Side-chain choices for a minibinder against ribosomal protein uS8

The surface covered by this binder consisted mostly of loops, where exposed leucines and accessible backbone groups lay among charged side chains. It belonged to small ribosomal subunit protein uS8 from Methylacidiphilum infernorum, and the binder was a helical miniprotein of 64 residues.

Target sequence: MITDPIADFCSAIQNAAYAKKKEIKVPYSFLKERIAQVMLHEGYLEKIEKIEVRKNIFELKVVLKEPALITKIKRISKPGLRQYVGYKEIPNILRGLGICILSTSRGIMAGHRAKRMKLGGELLLAIY

Starting binder sequence: MSKDEKLEYLGELYTPGNLIHIIELAAQGSKEKALHVARTSGIRPLSEDEVREAMRLVYEIVNQ

Predicted complex (target, then binder):
Amino acid sequence: MITDPIADFCSAIQNAAYAKKKEIKVPYSFLKERIAQVMLHEGYLEKIEKIEVRKNIFELKVVLKEPALITKIKRISKPGLRQYVGYKEIPNILRGLGICILSTSRGIMAGHRAKRMKLGGELLLAIY
Amino acid sequence: MSKDEKLEYLGELYTPGNLIHIIELAAQGSKEKALHVARTSGIRPLSEDEVREAMRLVYEIVNQ
């Protein structure tokens, strides 16, 4: 059942990390790509790639780092229960060894960046 | 230095994911790989003095 594709994406990455898989491929979406770009920039991923698998049908390939850096990815804001925070309320994950990812008026970004920019927004997920 | 102070210093040099990468490699005993990542993954170019201090702090964290 795909009623929360971002939750499914979080689970796919978490399961791949646990299984020590080097990569996964998921159905493409712009939001998944933006989230993955943040994870890549923050150092949790080795590589990401948008792949056309058939005419106008795309997958997002995510290559994990070795050793596995991710213990858990927690989906926070959900379609049935959205969660918003002001910039002062952005949580600090694992004393700075993890991140959260927000959707803000200036785009999808890591929580520490949103805090520096004094932007609140929808708290999408956290990486532990 | 406290653990929090060590992490704050290291956070000035590395993104969270790159920092945990260095720490995990160090904890595995992969000293050469940890040092390589520390030299190449700074948020800016790092001096050898900064890399040396970063690795000293990383090993203090790993050995606590």

All structures and effects on binding were computed rather than measured, so they may be mistaken. Each mutant was made from the best design so far and compared with it.

Changing binder Leu7 to Pro was predicted to destabilize the complex greatly. In the first helix, the leucine had rested against target Arg95 and Leu97, whereas the mutant could not be placed reliably on the target. Proline lacks a backbone amide hydrogen, so it probably disturbed the helix as well as removing that packing.

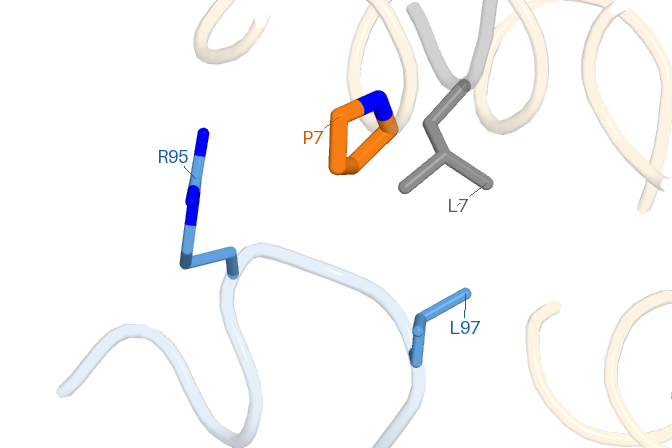
Binder Leu7 to Pro, with the old side chain in gray, the new one in orange, and target Arg95 and Leu97 in blue. Throughout, dashed lines are the polar contacts of just the one model drawn; the text follows the consensus of the predictions, so the two can differ.

Pro16 to Trp also brought a large predicted destabilization. This proline began the binder's second helix and nestled against target Leu97 and Ile99. With tryptophan there was no dependable binding arrangement, perhaps because its double ring needed far more room.

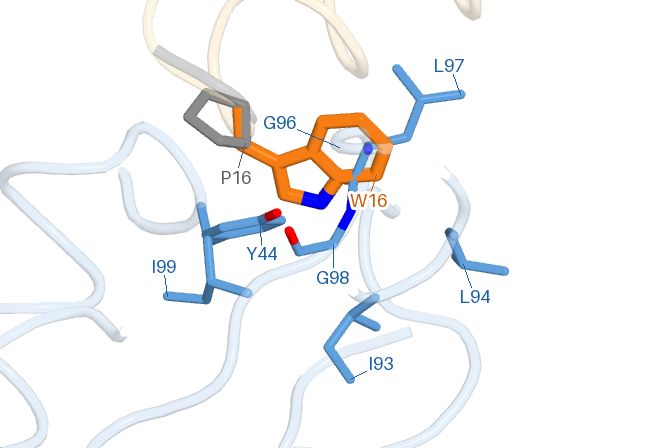
Pro16 to Trp, laid onto the earlier pose, with target Tyr44, Leu97 and Ile99.

In the binder's first helix, Asp4 to Glu was predicted to destabilize the complex severely. The aspartate had formed a salt bridge with target Arg95, but the mutant's contacts were uncertain. Since the charge was preserved, side-chain length may have mattered, although the contacts did not explain so large an effect.

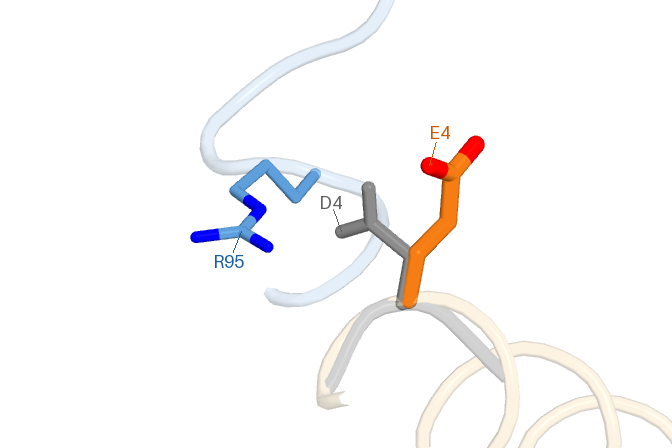
Asp4 to Glu, laid onto the earlier pose, beside target Arg95.

Next door, Lys3 to Glu strongly destabilized the modelled complex. The binder's lysine had sat near the like charge of target Arg95, so a negative charge might have seemed helpful. Instead the binder lost its well-defined position, a result that simple charge pairing did not account for.

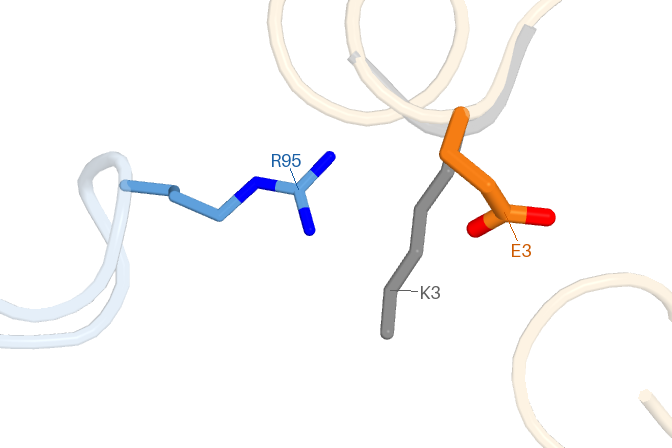
Lys3 to Glu, laid onto the earlier pose, beside target Arg95.

A large predicted destabilization followed Leu19 to Val in the binder's second helix. Leucine had touched target Leu97, and the mutant had no clear placement. Valine is shorter and less suited to helices, so it may have fallen short of this hydrophobic partner.

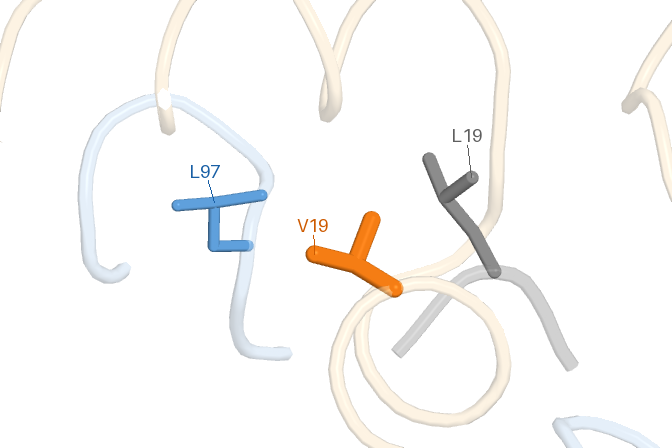
Leu19 to Val with target Leu97.

Replacing binder Gly17 with Tyr was predicted to destabilize the complex sharply. Near the start of the second helix, glycine had made a backbone-to-backbone hydrogen bond with target Glu42. No trustworthy interface emerged with tyrosine, which suggested that the chains approached too closely here to admit a ring.

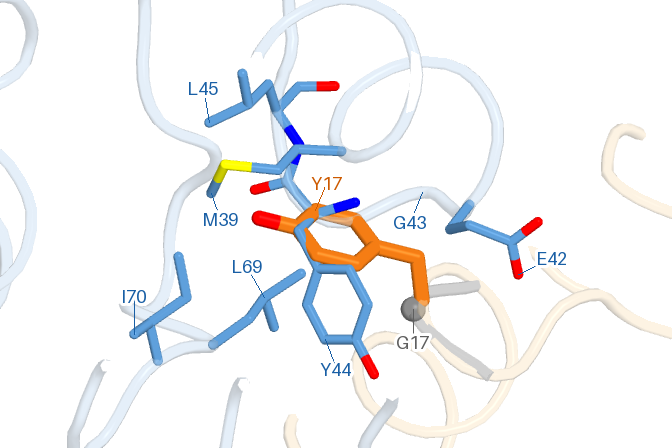
Gly17 to Tyr, laid onto the earlier pose, with target Glu42, Gly43, Tyr44 and Leu69.

Binder Pro16 to Leu was heavily destabilizing in the prediction. The fit against target Leu97 and Ile99 gave way to an uncertain arrangement. As with tryptophan, hydrophobicity apparently could not replace proline's compact shape and constrained backbone.

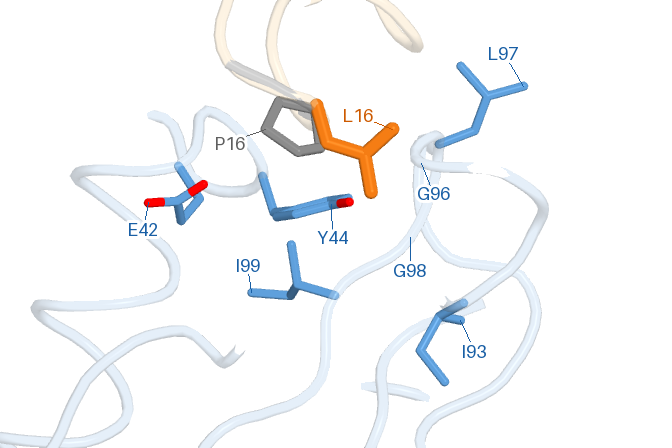
Pro16 to Leu, laid onto the earlier pose, with target Tyr44, Leu97 and Ile99.

In the binder's second helix, His21 to Tyr was predicted to stabilize the complex. Histidine had lain against target Lys65 and Leu69 and hydrogen-bonded to the backbone of Glu66. Tyrosine kept the packing without that bond, so its larger ring may have covered the nonpolar parts of those side chains better. This mutant replaced the starting sequence as the best design so far.

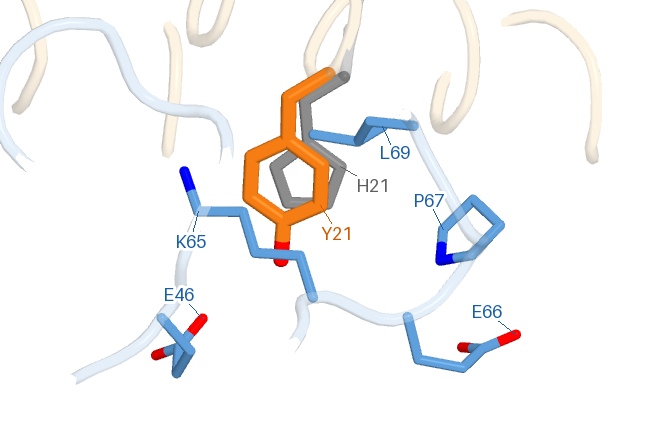
His21 to Tyr with target Lys65, Glu66, Pro67 and Leu69.

The neighboring substitution, Ile20 to Tyr, greatly destabilized the computed complex. The binder's isoleucine had contacted target Leu69 and Leu97, while the mutant could not be positioned with confidence. A rigid aromatic ring probably fitted poorly between the leucines.

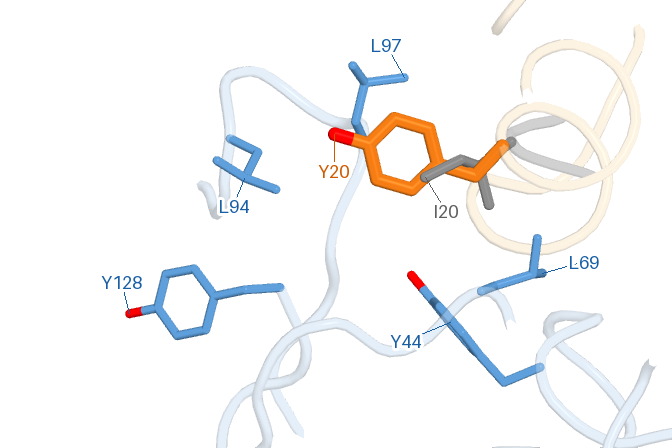
Ile20 to Tyr with target Tyr44, Leu69, Leu97 and Tyr128.

Tyr9 to Phe left predicted stability about unchanged and was not kept. Neither residue at this position in the binder's first helix made lasting contact with the target, consistent with the hydroxyl mattering little to the interface.

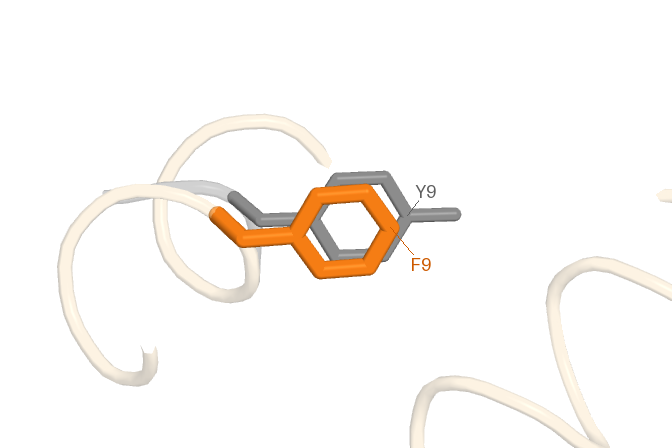
Tyr9 to Phe, with no target residue near enough to be drawn.

Changing binder Leu7 to Val was predicted to destabilize the complex markedly. In the best design so far, this leucine leaned on target Leu97. Valine left the binding geometry unresolved, possibly through its shorter reach and branching close to the backbone.

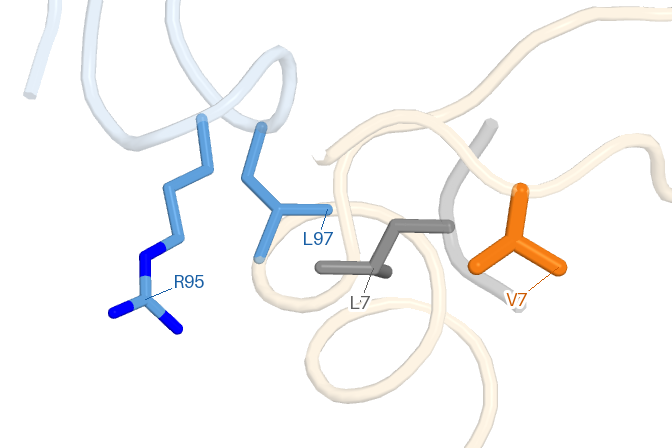
Leu7 to Val, laid onto the earlier pose, with target Arg95 and Leu97.

At the same position, Leu7 to Met caused a large predicted destabilization too. No reliable contacts replaced the packing on target Leu97. Methionine is long, hydrophobic and comfortable in helices, so this result, together with proline and valine, pointed to a need for leucine's particular shape.

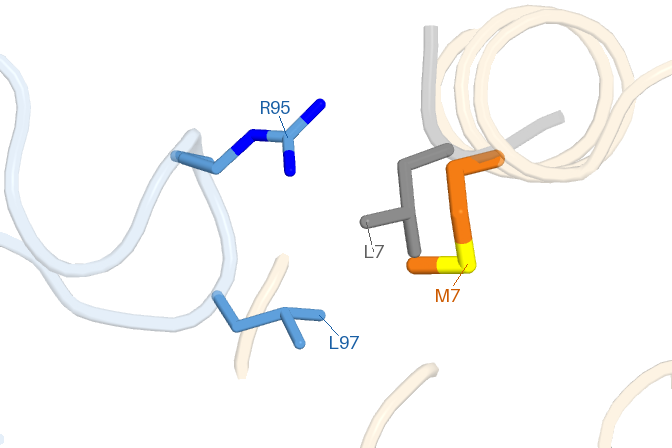
Leu7 to Met with target Arg95 and Leu97.

Ser30 to Arg, in the loop after the binder's second helix, stabilized the predicted complex. Serine had no persistent partner on the target, whereas arginine formed a salt bridge with target Glu66. Its length and positive charge probably extended the interface, and it was carried forward alongside Tyr21.

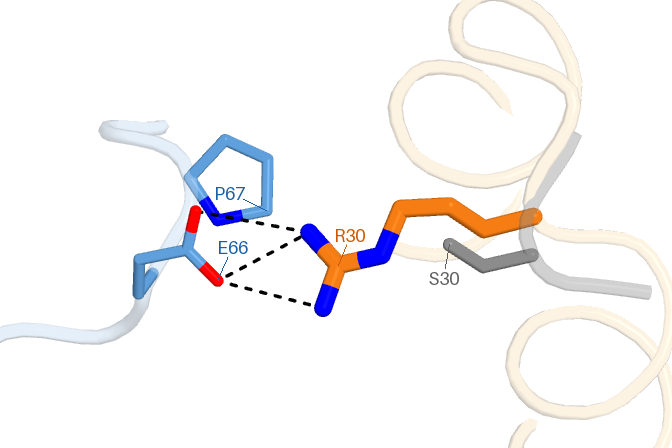
Ser30 to Arg with target Glu66 and Pro67.

With binder Lys3 changed to Trp, the complex was predicted to be about as stable as before. Tryptophan lay against target Arg95 and removed the nearby like charge. This plausible-looking contact brought no clear benefit, and Lys3 stayed.

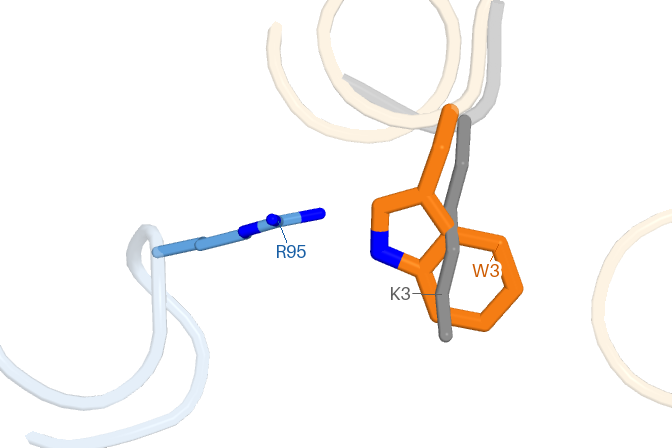
Lys3 to Trp beside target Arg95.

Binder Pro16 to Phe was predicted to destabilize the complex severely. By now the proline touched target His112 as well as Leu97 and Ile99, and phenylalanine gave no settled interface. Every larger residue tried here had fared similarly, suggesting a tight space or a need for proline's backbone geometry.

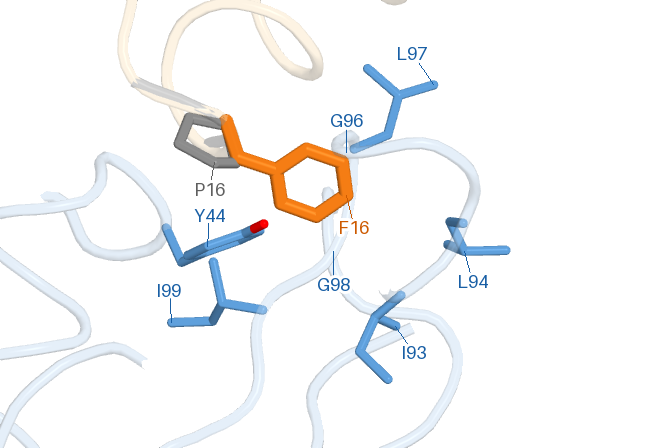
Pro16 to Phe, laid onto the earlier pose, with target Tyr44, Leu97 and Ile99.

Toward the end of the binder's second helix, Gln28 to Trp strongly destabilized the modelled complex. Glutamine had rested on target Pro67, which tryptophan only grazed. The salt bridge from binder Arg30 to target Glu66 also vanished, so the bulky ring may have displaced this edge of the interface.

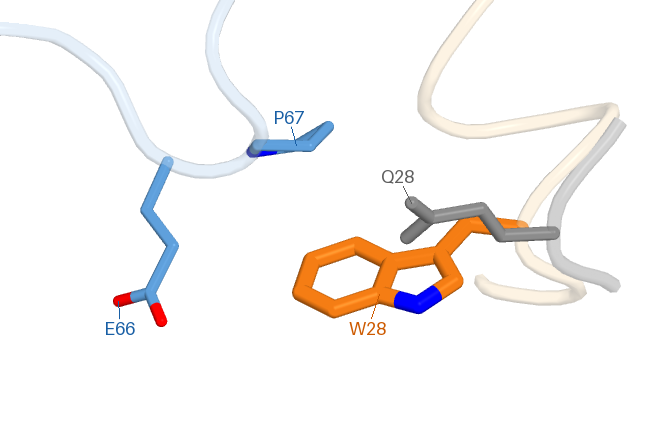
Gln28 to Trp with target Glu66 and Pro67.

Replacing binder Ile20 with Lys was predicted to stabilize the complex, and the substitution was kept. Lysine preserved the packing against target Leu69 and Leu97 while adding hydrogen bonds to the backbones of target Leu69 and Tyr128. Unlike tyrosine, its slender, flexible chain could presumably pass between the leucines and bring an amino group to backbone carbonyls. Elsewhere, the backbone of binder Gly17 gained a hydrogen bond to target Tyr44, and binder Tyr21 gained packing on target Glu66 and a hydrogen bond to its backbone.

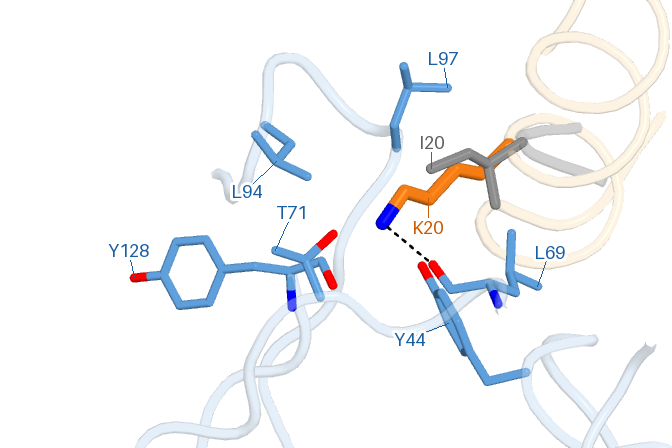
Ile20 to Lys with target Tyr44, Leu69, Leu97 and Tyr128.

The best design overall combined His21 to Tyr, Ser30 to Arg and Ile20 to Lys. Its complex was predicted to be far more stable than the starting one, with a confidently modelled interface.

Final binder sequence: MSKDEKLEYLGELYTPGNLKYIIELAAQGRKEKALHVARTSGIRPLSEDEVREAMRLVYEIVNQ

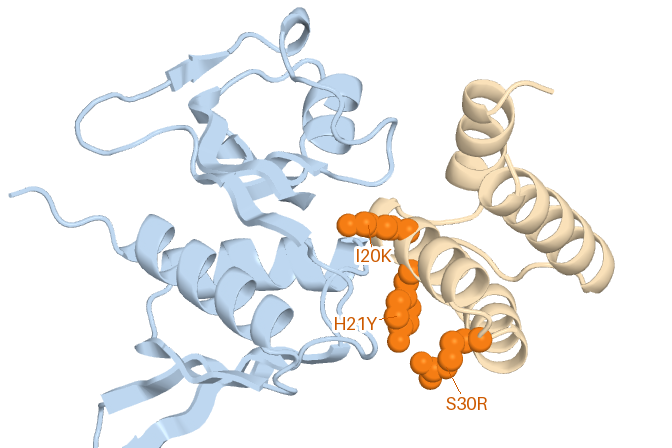
The whole final complex, with the target in pale blue, the binder in pale orange, and side chains that differ from the start as orange spheres.

Taken together, the predictions favored a closely fitted hydrophobic cluster around target Leu97, built from binder Leu7, Pro16 and Leu19, with Ile23 also in contact. They favored glycine at binder position 17, within a stretch where Thr15, Gly17 and Asn18 hydrogen-bonded to the backbone of target Glu42. Over target Leu69, they preferred a flexible lysine at binder position 20 and an aromatic tyrosine at 21. Charge pairs flanked this center: binder Asp4 met target Arg95, and binder Arg30, joined in the final model by Lys33, met target Glu66.

The changes to avoid, according to the predictions, were larger residues at binder positions 16 and 17, bulky rings at 20 and 28, glutamate at 3 or 4, and even conservative-looking replacements for the leucines at 7 and 19.